The target was a GST N-terminal domain-containing protein from Gammaproteobacteria.

Target sequence: MQSNTDEVSRTPEEQAEVDRQCRSLALYEYESCPFCRRVLHEIERLSLNIELRNTREDSSARDELLEGGGRTMVPCLRITQETGATHWMYESADIVAWLRQQFA

Starting minibinder: SDERARRFLERIREMSDEELERALDSYSPEELIRFTIYAHREEVGEAPELDIEMLDSMSREEVERFIREMKNYLRWVRDELRRR

All structures and effects on binding described here were computed, and none was tested by experiment.

## Design 1: positions 72 and 73

N72H/Y73I, in binder helix 5, was predicted to be deleterious. Tyr73 had rested on target Pro34 and Phe35, while Asn72 had only grazed the target. Isoleucine may have covered those rings less well, but the variant could not be placed reliably. The starting design remained the current lead.

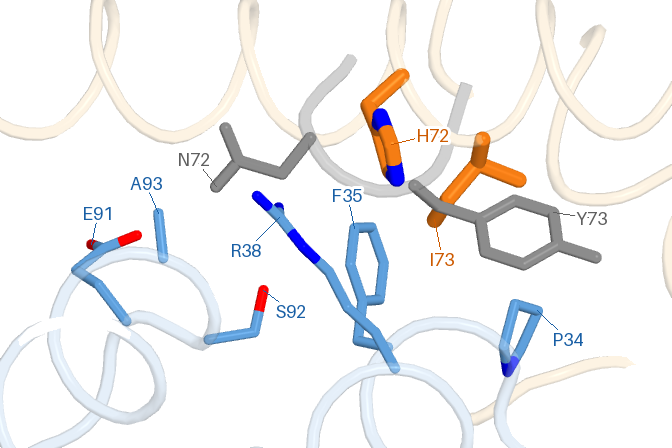
Y73I and N72H (old side chains gray, new ones orange) with target Pro34, Phe35, Arg38 and Ser92 (blue). The close-ups each come from a single predicted structure, whose polar contacts are dashed; some don't hold up in repeat predictions, and the text doesn't count them.

## Design 2: positions 49 and 60

E49D/R60P was predicted to be neutral and was not kept. Binder loop residue Glu49 had formed a salt bridge with target Arg56, and Arg60 in helix 5 had no consistent partner. Aspartate preserved the charge, though the model was too uncertain to show whether the bridge survived.

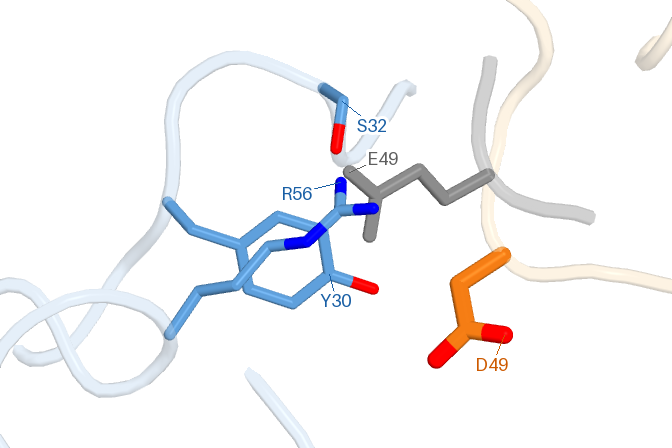
E49D with target Tyr30, Ser32 and Arg56.

## Design 3: positions 61 and 69

Computed binding went down with E61W/E69R. In binder helix 5, Glu61 had been peripheral, but Glu69 had lain against target Phe35 and hydrogen-bonded to the side chain and backbone of target Ser92. Arginine cannot replace a carboxylate as an acceptor, a possible cause, although no dependable complex emerged.

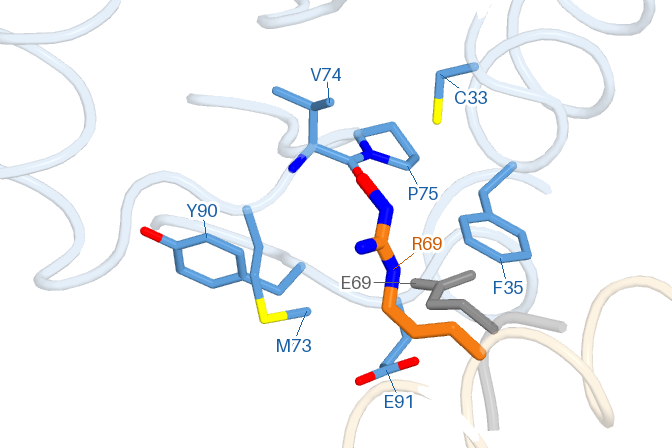
E69R with target Phe35, Met73 and Glu91.

## Design 4: positions 62, 65 and 68

E62K/R65D/R68I was inferior by the score. Binder Arg65 had touched target Met73 and Tyr90, Arg68 had paired with target Glu91, and Glu62 had no regular contact. The new binding mode was unresolved, but isoleucine could not have maintained a salt bridge.

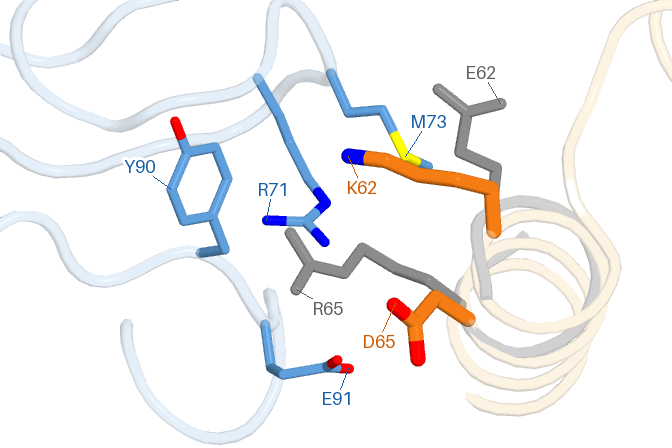
R65D and E62K, overlaid on the earlier pose, with target Arg71, Met73, Tyr90 and Glu91.

## Design 5: positions 36, 40, 66 and 83

With T36V/H40N/F66N/R83S, the modelled interaction got weaker. Thr36 and His40 in binder helix 3 had met target Pro34, Phe66 had met target Phe35, and Arg83 had been marginal. Polar asparagine at 66 plausibly suited this nonpolar patch poorly, but no reliable structure supported that reading.

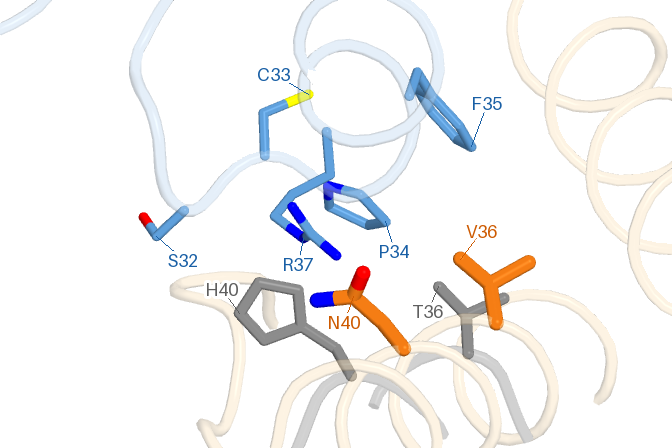
H40N and T36V with target Ser32, Pro34 and Phe35.

## Design 6: positions 40, 65, 68 and 73

H40F/R65E/R68G/Y73F lowered computed binding, and the binder's placement became uncertain. Positions 40 and 73, previously against target Pro34, stayed aromatic. Glycine, however, removed the side chain that had bridged to target Glu91 and may also have loosened helix 5.

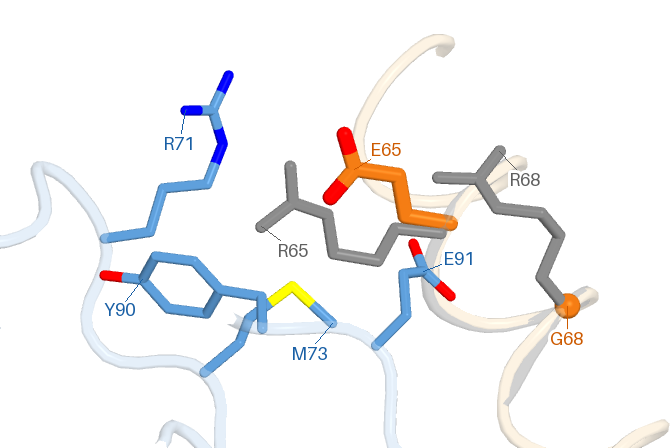
R65E and R68G, overlaid on the earlier pose, with target Arg71, Met73 and Glu91.

## Design 7: positions 40, 49, 68 and 73

H40Q/E49Y/R68Y/Y73W was predicted to be deleterious, so the starting design was still the current lead. Tyrosines replaced the binder's charged partners for target Arg56 and Glu91, and two residues on target Pro34 also changed. Losing both salt bridges may have mattered, but the new contacts could not be established.

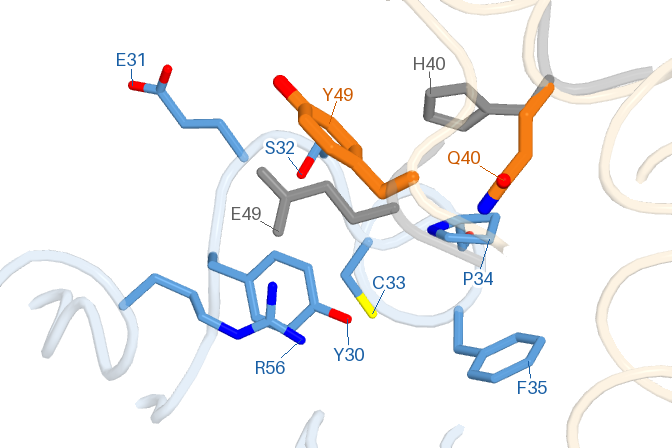
E49Y and H40Q, overlaid on the earlier pose, with target Ser32, Pro34 and Arg56.

## Design 8: positions 40 and 49

Computed binding went up sharply with H40F/E49D, which became the current lead. Binder Phe40 kept the histidine's contacts with target Ser32 and Pro34 and also reached Arg37. Binder Asp49 retained the salt bridge to target Arg56, packed against it, and gained a backbone-to-backbone hydrogen bond with target Ser32.

A nonpolar ring probably suited the proline, and the shorter acid may have drawn the loop closer. Each mutation had appeared earlier in another combination without a gain, so neither could be credited alone.

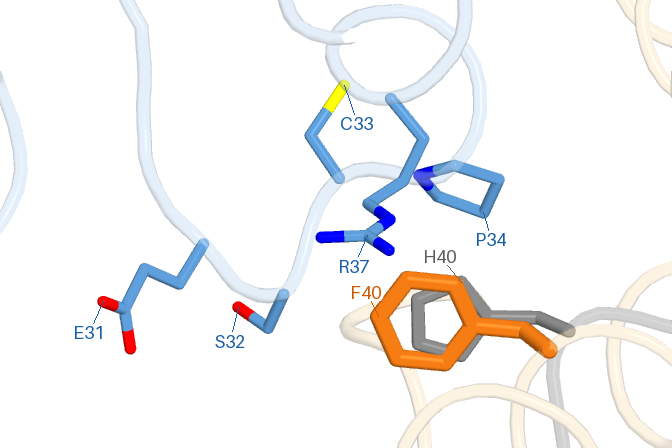
H40F with target Ser32, Pro34 and Arg37.

## Design 9: positions 48 and 76

P48I/W76Y was far inferior to the current lead by the score. Binder Pro48 had sat on target Pro34, and Trp76 had spanned target Arg38 and His41. A more flexible loop or a smaller ring could have been responsible, but the model gave no trustworthy arrangement.

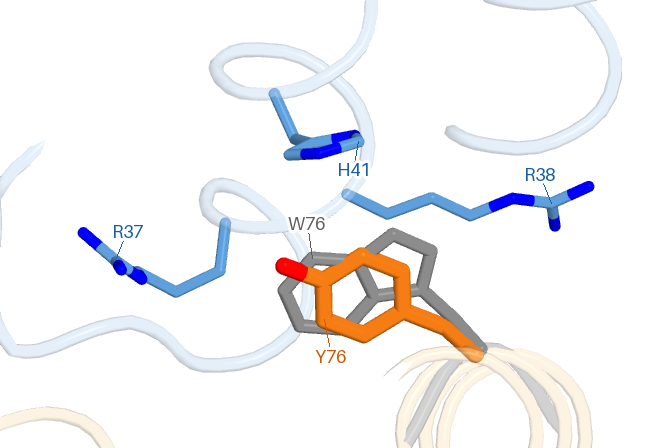
W76Y, overlaid on the earlier pose, with target Arg37, Arg38 and His41.

## Design 10: positions 65 and 83

The modelled interaction got weaker with R65D/R83S. In the current lead, binder Arg65 had lain near the like charge of target Arg71 while bridging to target Glu91. Aspartate reversed this, pairing with Arg71 but facing the negative Glu91. Ser83 also lost a salt bridge to target Asp6, so the design apparently exchanged one repulsion for another while giving up an attraction.

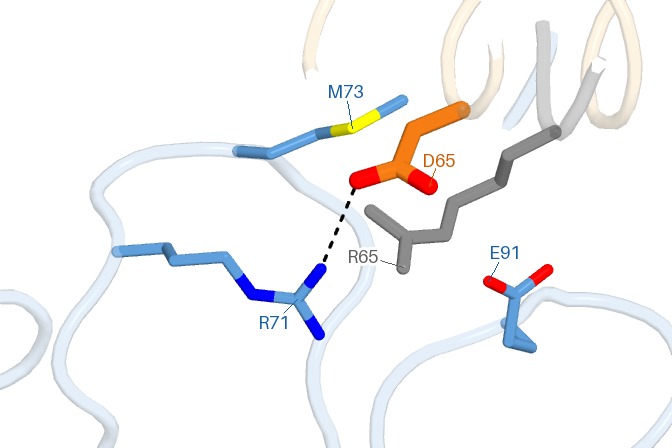
R65D with target Arg71, Met73 and Glu91.

## Design 11: positions 11, 48, 49 and 66

R11M/P48E/D49E/F66A was predicted to be strongly deleterious. Alanine removed the binder ring that had met target Phe35, Glu48 put a charge where proline had touched target Pro34, and Glu49 lengthened the partner of target Arg56. Arg11 in binder helix 1 had no lasting contact. With the complex poorly defined, these effects could not be separated.

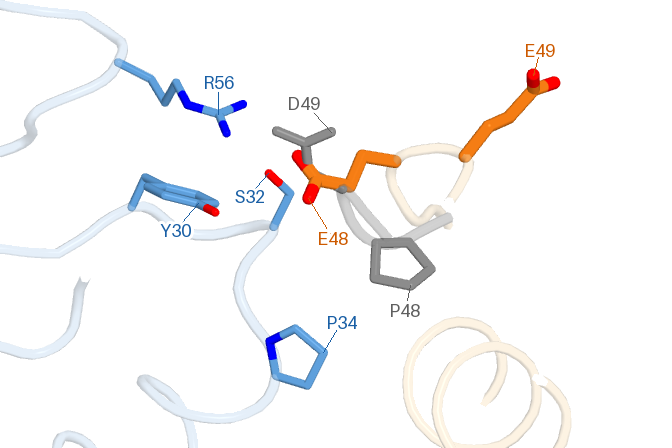
D49E and P48E, overlaid on the earlier pose, with target Ser32, Pro34 and Arg56.

## Design 12: positions 44, 66 and 72

V44T/F66M/N72D was superior by the score and became the current lead. Binder Thr44 still met target Arg37, and Met66 still met target Phe35. Asp72 only brushed target Arg38, though its charge may have complemented that arginine. Elsewhere, binder Tyr73 gained contact with target Arg37, while Leu50 and Arg65 lost packing against target Pro34 and Glu91, respectively. These small shifts did not clearly explain the gain.

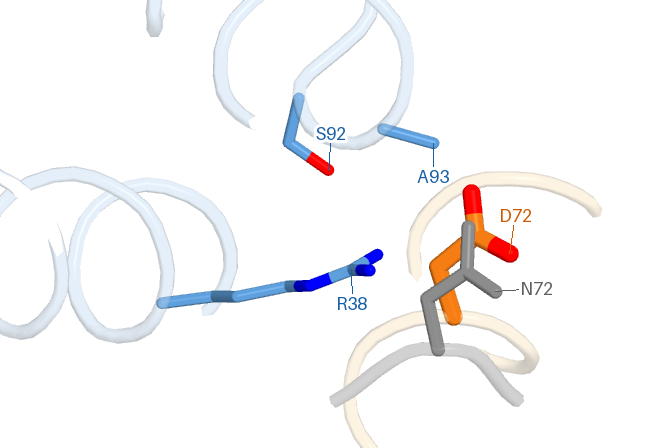
N72D with target Arg38, Ser92 and Ala93.

## Design 13: positions 62, 69 and 72

With E62F/E69M/D72E, computed binding went down steeply. Binder Phe62 gained contact with target Met73, and Glu72 formed a salt bridge with target Arg38 and hydrogen bonds to Ser92 and Ala93. Met69 stayed on target Phe35 but lost the glutamate's hydrogen bonds to Ser92. That loss may have outweighed the additions, consistent with design 3.

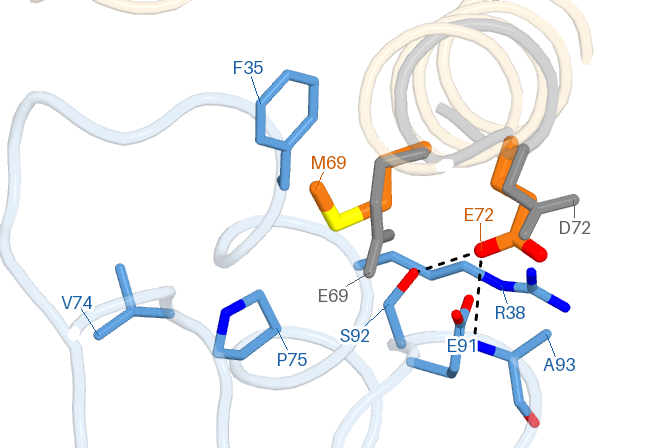
E69M and D72E with target Phe35, Arg38, Ser92 and Ala93.

## Design 14: positions 47, 65 and 72

A47L/R65K/D72K made the modelled interaction much weaker. Binder Leu47, like the alanine, hardly reached target Ser32, and both lysines formed salt bridges with target Glu91. The contacts therefore did not account for the result, although a positive charge at 72 may have been unfavorable near target Arg38.

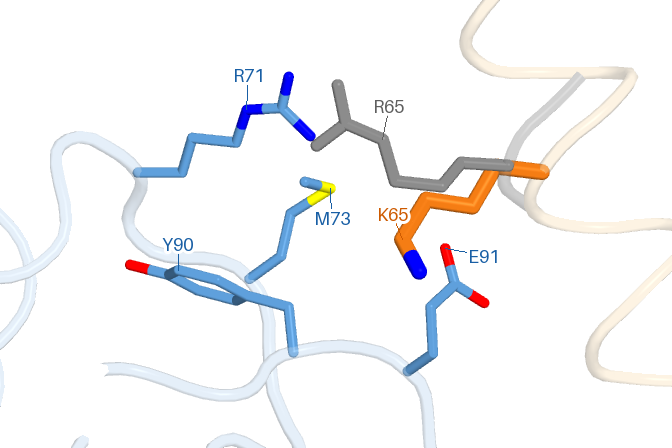
R65K with target Arg71, Met73 and Glu91.

## Design 15: positions 40, 49 and 72

By the score, F40L/D49L/D72N was far inferior. The binder lost the ring that had covered target Ser32, Pro34 and Arg37, the acid paired with target Arg56, and the charge near target Arg38. Any of these could have contributed, and the variant had no well-defined position on the target.

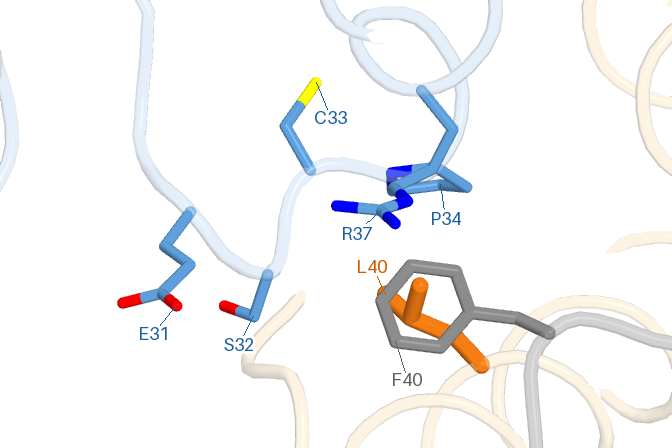
F40L with target Ser32, Pro34 and Arg37.

## Design 16: positions 48, 72, 73 and 83

P48D/D72S/Y73F/R83S was predicted to be deleterious. Binder Asp48 still touched target Pro34, Ser72 hydrogen-bonded to target Arg38, and Ser83 gave up a faint contact with target Asp6. Phe73 stayed on Pro34 but exchanged target Arg37 for Phe35. A charge against the proline may have been costly, but the contacts pointed to no single cause.

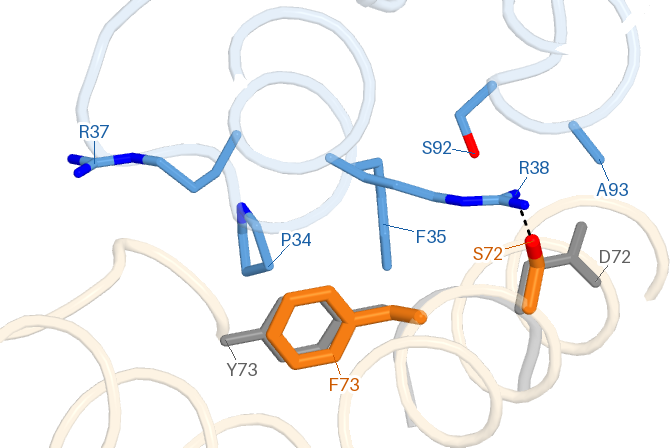
Y73F and D72S with target Pro34, Phe35, Arg37 and Arg38.

## Design 17: positions 40, 65 and 72

Computed binding fell sharply with F40H/R65K/D72S. Binder His40 kept only target Pro34, losing Ser32 and Arg37, and binder Tyr73 also left Arg37. Lys65 lay against target Met73 and Tyr90, and Ser72 again bonded to target Arg38. Reduced coverage from position 40 was a plausible cause that agreed with design 8, though it was not isolated.

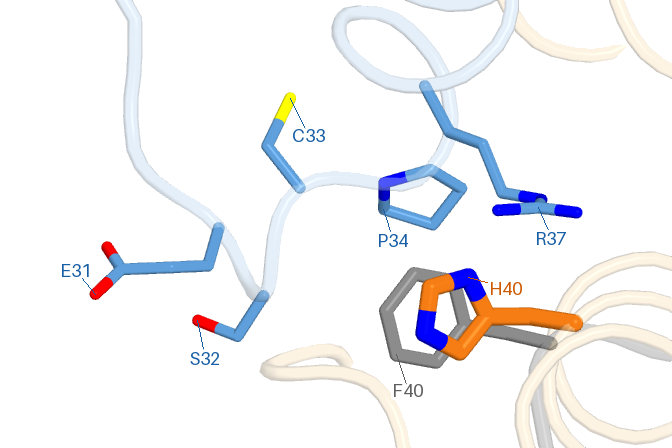
F40H with target Ser32, Pro34 and Arg37.

## Design 18: positions 46, 48, 60 and 65

The modelled interaction got stronger with E46K/P48A/R60P/R65P, and these mutations were kept. Binder Lys46 formed a salt bridge with target Glu31, where the glutamate had had no stable partner. Pro65 stayed on target Met73 without placing a positive charge beside target Arg71. Ala48 still met target Pro34, binder Leu50 gained contact with Pro34 and Phe35, and Pro60 made no lasting contact. Better charge matching may have underlain the gain.

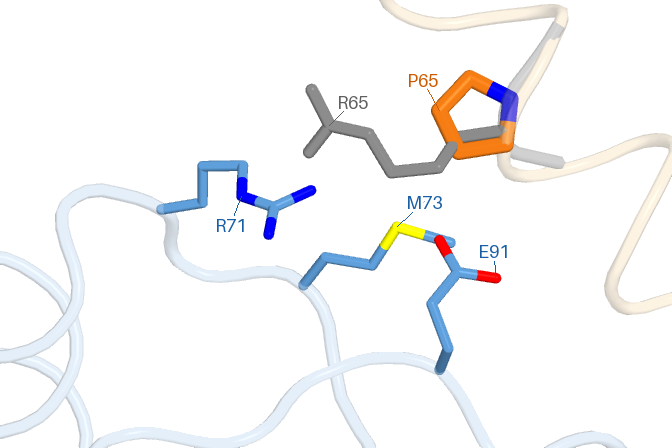
R65P with target Arg71, Met73 and Glu91.

## Final design and target preferences

Design 18 was the best overall and far superior to the start by the score. It carried H40F/V44T/E46K/P48A/E49D/R60P/R65P/F66M/N72D, and its interface was predicted with confidence.

Final sequence: SDERARRFLERIREMSDEELERALDSYSPEELIRFTIYAFREETGKAADLDIEMLDSMSPEEVEPMIREMKDYLRWVRDELRRR

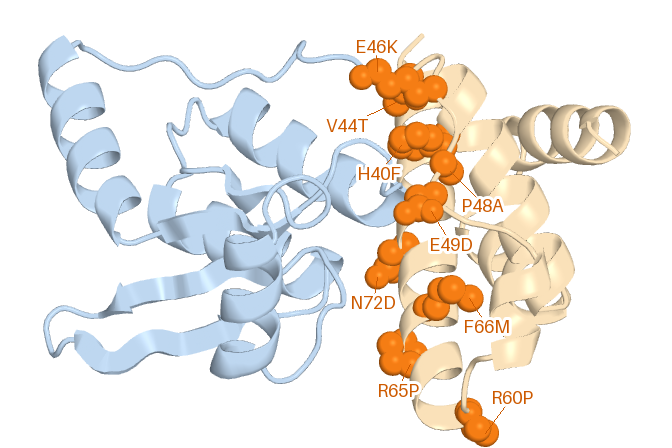
The final complex, with the target pale blue, the binder pale orange and side chains that differ from the start as orange spheres.

Mutations always came in groups, so preferences at single positions were inferred. The predictions favored a largely nonpolar surface around target Pro34 and Phe35, made of binder Phe40 and Tyr73 with Thr36, Ala48, Leu50, Met66 and Met70. They also favored the large ring of binder Trp76 across target Arg37, Arg38 and His41.

Around this patch, they favored matched polar partners: a short acid at binder 49 for target Arg56, with a backbone bond to Ser32, and glutamate at 69 for target Ser92. Binder Lys46, Glu43 and Arg68 complemented target Glu31, Arg37 and Glu91, respectively. Aspartate at 72 and an uncharged proline at 65 completed the favored set.

The predictions disfavored combinations that shrank the rings at binder 40 or 76, put a small or polar residue at 66, placed an acid at 48 or 65, or removed the charges at 49, 68 or 69. Extra salt bridges alone did not ensure stronger computed binding.